The target was a SiaC family regulatory phosphoprotein domain-containing protein from Bacteroidales.

Target sequence: MGFLVEETKITPFVSIEEGKITMKGRSIPEDSFEFYDPVLRACQDYVLNPPPNTEIIIHLDYVNSGSKKFLTNILTVFEGSYLQGNNYSIKWYYDVDDESIHDLGNDLKGIIKIPIQVILCDD

Starting nanobody, numbered sequentially along the chain: DVQLVESGGGSVQAGGSLRLSCAASGRTSGIAAMAWFRQAPGKEREFVVAIITYSGSTSYADSVKGRFTISVDNAKDTVYLQMNSLKPEDTAVYYCAADFLPLDDFGDPDYWGLGTQVTVSS

Folding the sequences together gives this model.
Amino acid sequence: MGFLVEETKITPFVSIEEGKITMKGRSIPEDSFEFYDPVLRACQDYVLNPPPNTEIIIHLDYVNSGSKKFLTNILTVFEGSYLQGNNYSIKWYYDVDDESIHDLGNDLKGIIKIPIQVILCDD
Amino acid sequence: DVQLVESGGGSVQAGGSLRLSCAASGRTSGIAAMAWFRQAPGKEREFVVAIITYSGSTSYADSVKGRFTISVDNAKDTVYLQMNSLKPEDTAVYYCAADFLPLDDFGDPDYWGLGTQVTVSS
């Protein structure tokens, strides 16, 4: 069964489907644990029986410090599966002039063993 | 809010073994890494071992490689430290620590346990 969370003014759209995981929007929840705990659990469920190939697509415009930590945790869940032989790729989009999101993508690229493409999104 | 509780400390003769446990409770899904540190009398606290709880990746201090093994359960709420071939220099208070990211650049642990005493006599 897929997992879906609709976007709000302060929380991103999240979709977890077989082979494709998408996160888009603004991530500034008041309680990052409350928002991200069910997302993390869905990711943990996904990796119990993953398809051979999964694309992870992330396009966020604001990310508060609590969200950064949960995003990293989510990526380490998939990293565990990747190290066991399942294939994952990450496309990390950033908007023009968003140095904060660009830098976060590059920081994650240095930490996470899954290949991350940091991609400028030209409107 | 996370709380860490260590157990399994005690006294053992050189060459012996002990198994430490650290149980995490509270909002634990935010924890990406757990670690053991130790502090011997009159010395600074030093890193022993860390594990990325979701991926299982580990990093050991050189002084314990081959003798100590860290593991985490499937729920990622408890870590264990199996200590084999213990030496008198392993005598210390052992602290469990937890952080949201790997212990490198984000590396100061956000949470600490109260510690458990390990004493290795000759």

All structures and effects on binding were predictions from a model's assessment of the interface, and none was measured.

The first mutant, F100P in the binder's CDR3, ranked worse than the starting design, which served as the reference. F100 had rested against target K69, whereas the proline mutant could not be placed on the target with confidence. Losing the aromatic ring or constraining the backbone may have been responsible.

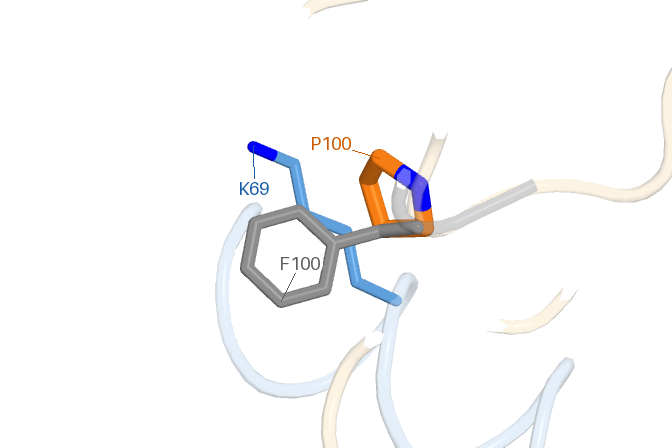
F100P beside target K69, with the old side chain in gray, the new one in orange and target residues in blue. Each close-up shows one of several predicted models, with close polar atoms joined by dashes; the description keeps to bonds found in a majority of the models.

R27H, in CDR1, underperformed the reference in silico. R27 had formed a salt bridge with target D31 and packed against target F33, and with histidine the model found no reliable binding arrangement. Histidine is shorter and mostly neutral, so it was probably a poor partner for the aspartate.

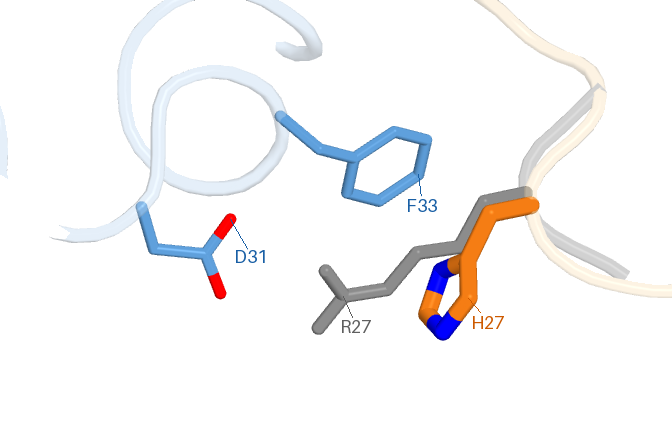
R27H, superimposed on the earlier design's pose, with target D31 and F33.

The CDR3 mutation L101G ranked far better and became the reference. L101 had made no consistent contact, and G101 only grazed target K69. The gains came elsewhere: binder Y54 now packed against target Q44, binder S55 against target T76 and binder L103 against target T72. Removing a bulky side chain, or allowing the backbone more freedom, may have let the loops settle against the target's helices.

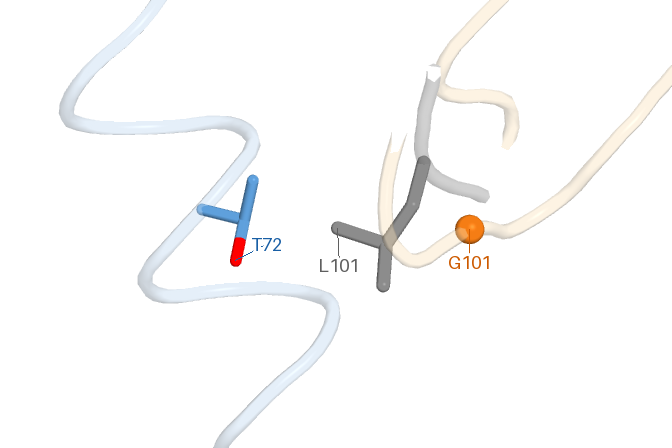
L101G, shown with target T72.

Y54N, added in CDR2 on top of L101G, was favored by the calculation. The tyrosine had spread over target L40, Q44, N73, T76 and V77. Asparagine covered less surface, but it hydrogen-bonded to N73 and T76 while still packing against T76 and V77, suggesting that a compact amide suited these polar helix residues better than a large ring.

Beyond the mutated site, binder A32 gained packing with target N73, binder F100 reached target F33, and binder D99 formed a salt bridge with target K69. Binder S29 lost a backbone hydrogen bond to target N73, and the recently gained packing of binder S55 and L103 disappeared. The L101G/Y54N design was carried forward as the reference.

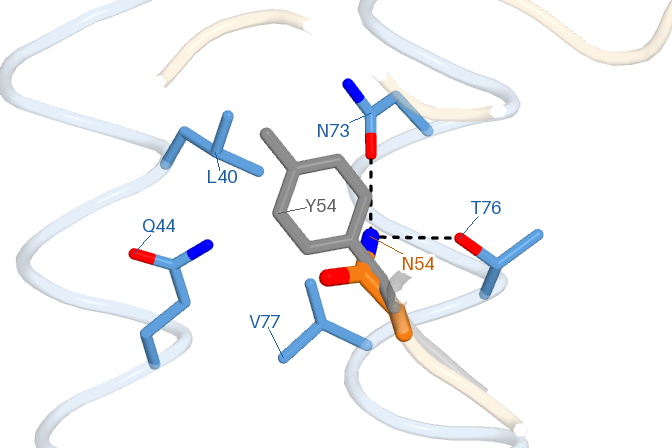
Y54N among target L40, Q44, N73, T76 and V77.

In CDR3, F100Y was expected to reduce affinity. In the reference, F100 lay against target F33 and F70 and made a backbone hydrogen bond to target N73. Tyrosine kept all of these, so the contacts did not explain the decline. One possibility was that its hydroxyl was costly to accommodate beside the target's nonpolar rings.

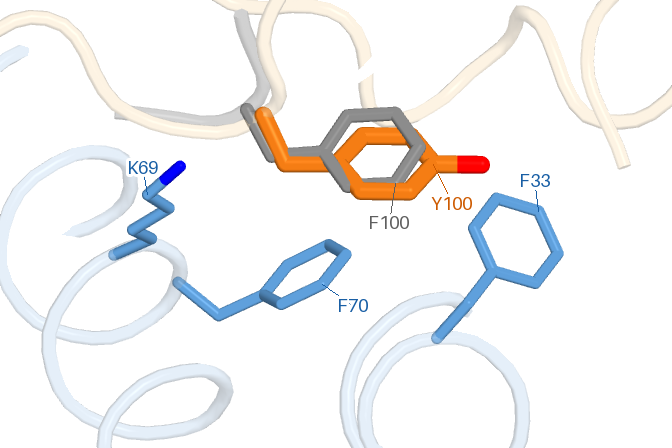
F100Y with target F33, K69 and F70.

G30A, in CDR1, ranked worse than the reference. Alanine preserved the glycine's backbone hydrogen bond to target N73 and added packing against target F33 and F70, so extra contact did not amount to an improvement. The methyl group may have crowded the patch already used by binder F100, or strained a loop shape that was easier for glycine.

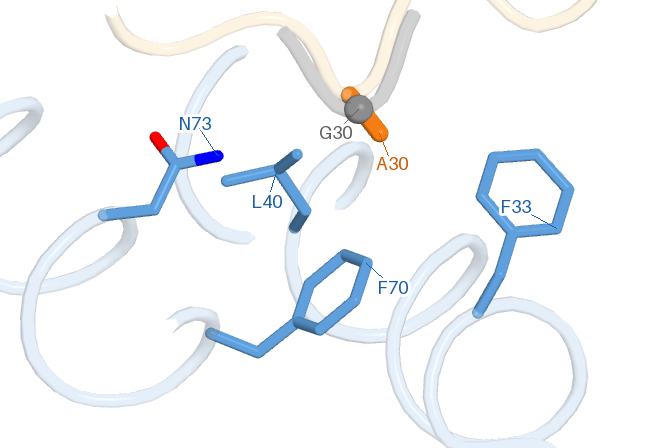
G30A near target F33, L40, F70 and N73.

The mutant carrying P102G underperformed by a wide margin in silico. This CDR3 proline had sat against target T72, while glycine held no lasting contact. Binder F100 also lost its backbone hydrogen bond to target N73, and binder F106 came away from target I111. The proline ring probably both supplied packing and held the loop in shape. The benefit of glycine at position 101 did not extend to its neighbor.

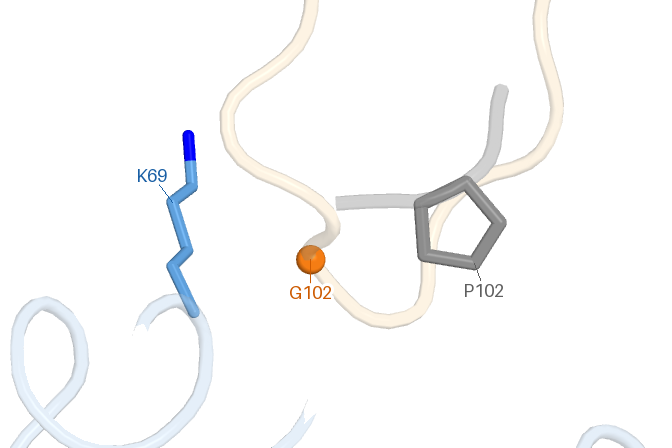
P102G and target K69, with the old binder superimposed on the new pose.

S29Y, in CDR1, was strongly disfavored by the calculation. Serine had hydrogen-bonded to target D37. Tyrosine instead bonded to the backbone of target L40 and lay along target L40, R41 and Q44, while the salt bridge between binder R27 and target D31 was lost. Fitting in the ring seemed to cost CDR1 its hold on both aspartates, which the new contacts did not repay.

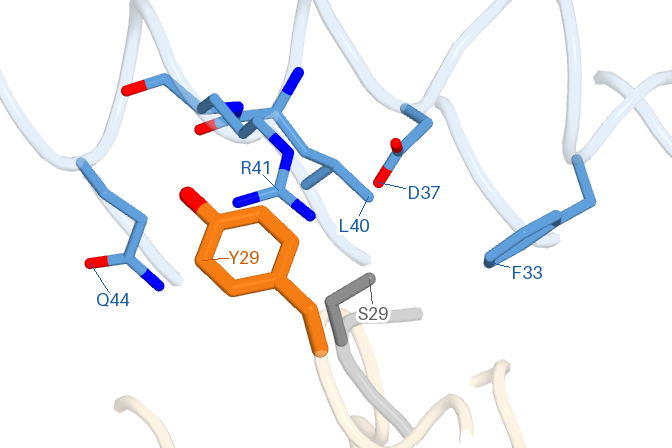
S29Y alongside target F33, D37, L40, R41 and Q44.

Back in CDR2, N54K ranked far worse. The asparagine's hydrogen bonds to target N73 and T76 and its packing against T76 and V77 gave way to marginal contact with target Q44 and N73. Binder I52 also lost its packing against target T76. In CDR3, F106 gained contact with target L108, while binder D108 made a backbone hydrogen bond to target K69 and binder D110 packed against it. These gains apparently could not make up for a long, charged side chain that reproduced neither the bonds of asparagine nor the packing of tyrosine.

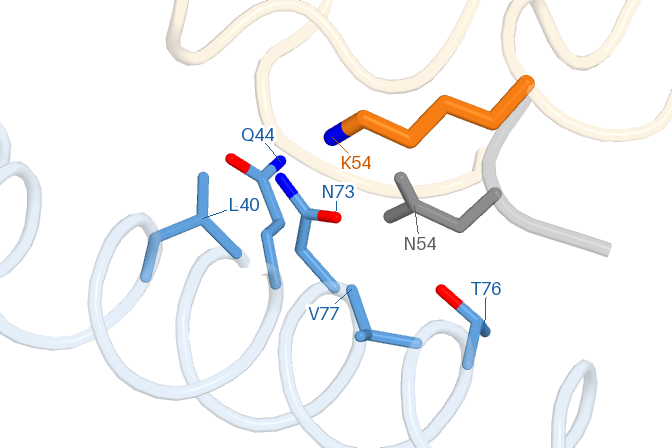
N54K with target L40, Q44, N73, T76 and V77.

The CDR1 mutation A32P was expected to reduce affinity substantially. Like alanine, proline packed against target N73, but the surrounding contacts shifted. Binder G30 lost its backbone hydrogen bond to N73 as binder S29 gained one, and binder F100 no longer lay against target F33 or F70. Proline may have reshaped CDR1 enough to disturb the aromatic packing of CDR3.

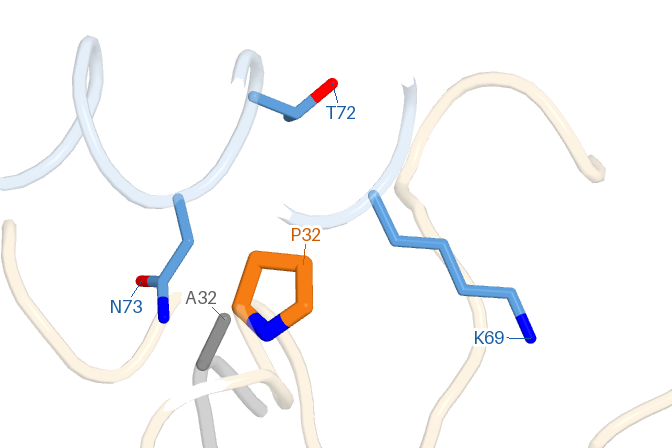
A32P next to target K69, T72 and N73.

A32G, at the same position, ranked far worse than the reference. Without the methyl group, packing against target N73 dwindled to a faint touch, and binder F106 lost contact with target I111. Together with the proline mutant, this suggested that alanine was large enough to meet N73 without forcing a change in the backbone.

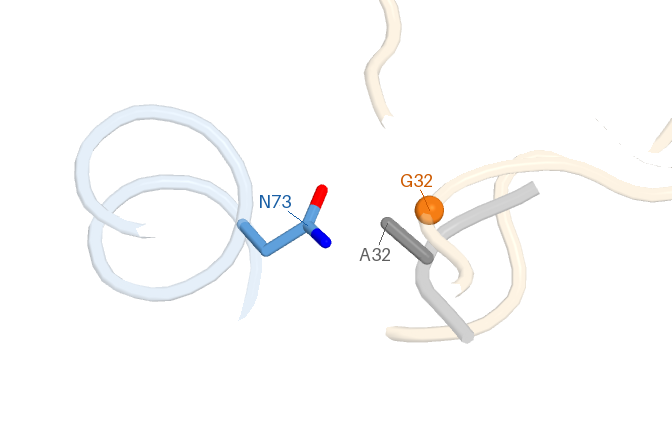
A32G beside target N73.

With R27W in CDR1, the design markedly underperformed in silico. The model gave no trustworthy placement for this mutant, whereas the reference had R27 paired with target D31 and resting on target F33. Tryptophan offers ample surface for packing but no positive charge, so the result, like that for histidine, was consistent with a need for the salt bridge.

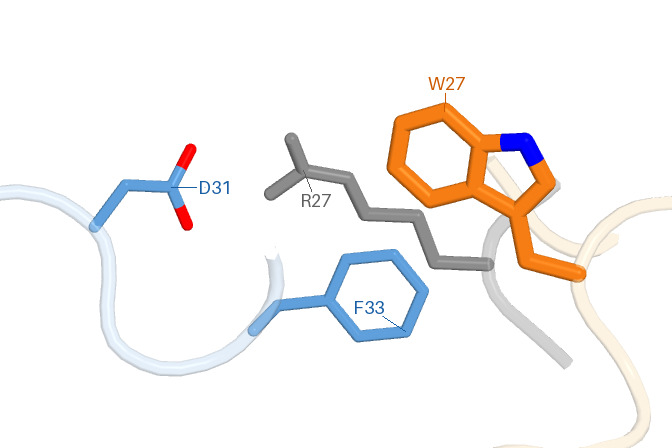
R27W with target D31 and F33.

F100L, in CDR3, was heavily disfavored by the calculation. Leucine packed against target K69 in place of the phenylalanine's contacts with target F33 and F70 and its backbone hydrogen bond to target N73. Binder F106 also parted from target I111. Hydrophobicity alone appeared insufficient: tyrosine, which kept the ring and its contacts, had cost less against the same reference.

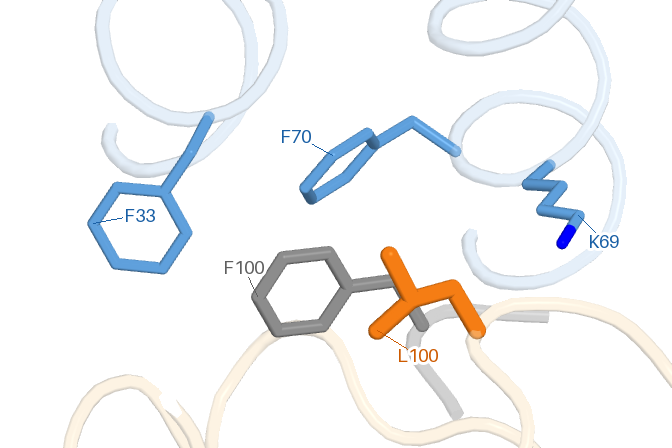
F100L near target F33, K69 and F70.

The CDR2 mutant S55G ranked far worse. S55 had only brushed target T76, E79, G80 and L83, yet with glycine the predicted complex became uncertain. Such light contacts did not account for so large an effect, although added flexibility next to binder N54 could have contributed.

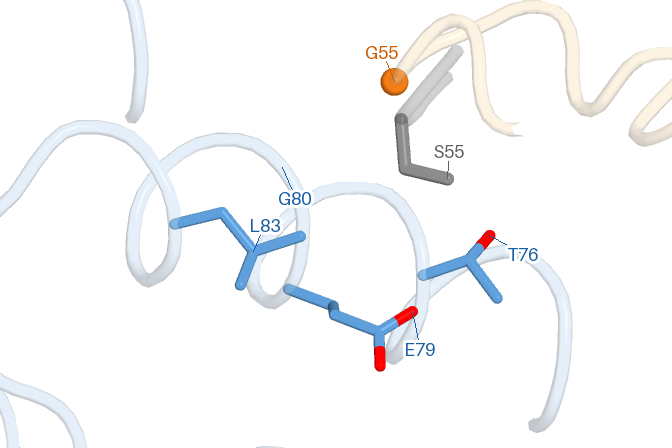
S55G among target T76, E79, G80 and L83.

R27N, in CDR1, was expected to reduce affinity sharply. Asparagine retained the packing against target F33 but not the salt bridge with target D31, and binder F106 lost its contact with target I111. Since histidine, tryptophan and asparagine had all fallen short of arginine, the simplest inference was that this position depended on a positive charge with enough reach to meet D31.

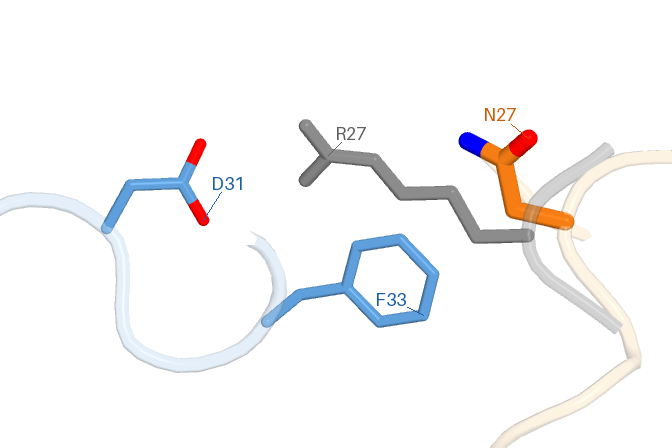
R27N beside target D31 and F33.

S57R, in CDR2, outperformed the reference in silico. Serine had made only glancing contact with target L83 and K113. Arginine formed a salt bridge with target E79, packed against target E79 and K113, and hydrogen-bonded to the backbone of target I111. Binder S55 gained a hydrogen bond to E79 as well. The long, positive side chain probably engaged partners that had been beyond the reach of serine. S57R joined L101G and Y54N in the reference.

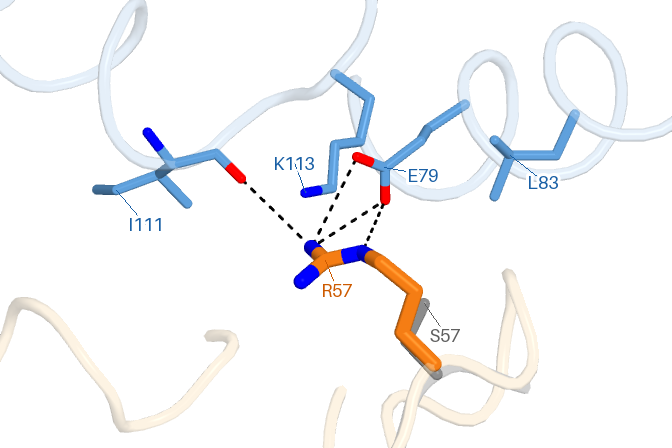
S57R with target E79, L83, I111 and K113.

S29Y, repeated in CDR1 of this new reference, ranked far worse and was discarded. Tyrosine exchanged the serine's hydrogen bond to target D37 for packing against target L40 and R41. The salt bridge from binder R27 to target D31 broke again, and binder D105 lost contact with target I111. The same polar losses in both backgrounds suggested that the ring fitted poorly in this part of CDR1.

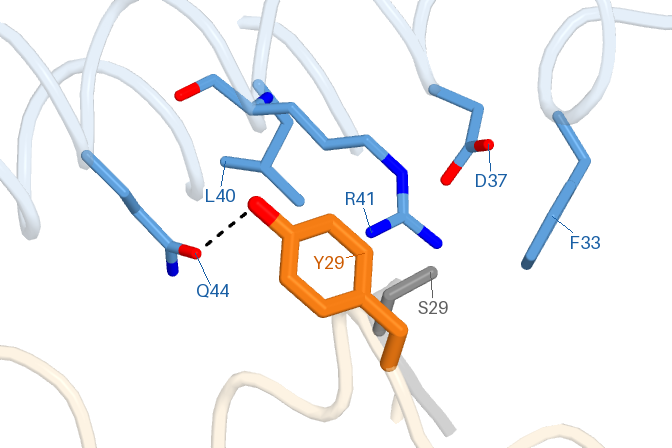
S29Y, shown with target F33, D37, L40, R41 and Q44.

The best design overall combined Y54N, S57R and L101G. It ranked far better than the starting nanobody, and its interface was predicted with confidence.

Final sequence: DVQLVESGGGSVQAGGSLRLSCAASGRTSGIAAMAWFRQAPGKEREFVVAIITNSGRTSYADSVKGRFTISVDNAKDTVYLQMNSLKPEDTAVYYCAADFGPLDDFGDPDYWGLGTQVTVSS

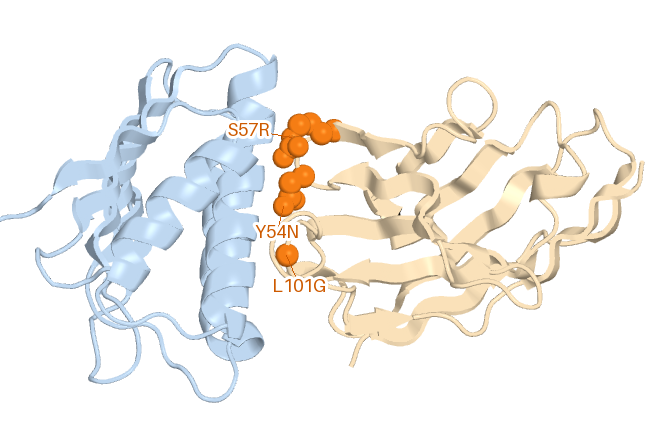
The whole final complex, with the target in pale blue, the binder in pale orange and the side chains that differ from the start as orange spheres.

Taken together, the predictions favored a binder that met the target's largely helical surface with well-placed polar groups and an aromatic contact. In CDR1, that meant arginine at 27 for target D31, a small hydrogen-bonding serine at 29 for target D37, and glycine at 30 and alanine at 32 against target N73. In CDR2, they favored a short amide at 54 for target N73 and T76, with serine at 55 and arginine at 57 engaging target E79. In CDR3, they favored phenylalanine at 100 against target F33 and F70, glycine at 101, and proline at 102 against target T72.

Other binder positions contributed to the final interface but were never varied. The acidic D99 and D110 formed salt bridges with target K69, while I52 packed against target T76, D105 against target I111, and F106 against target K68 and T72.

The calculations disfavored removing the binder's charge at 27, adding bulk at 29 or 30, placing lysine at 54, introducing proline at 32 or 100, and exchanging F100 even for tyrosine or leucine. Glycine was favored at 101, where the side chain had made no consistent contact, but disfavored at 32, 55 and 102. New packing was best avoided, by these predictions, wherever it came at the cost of the polar bonds to target D31 and D37.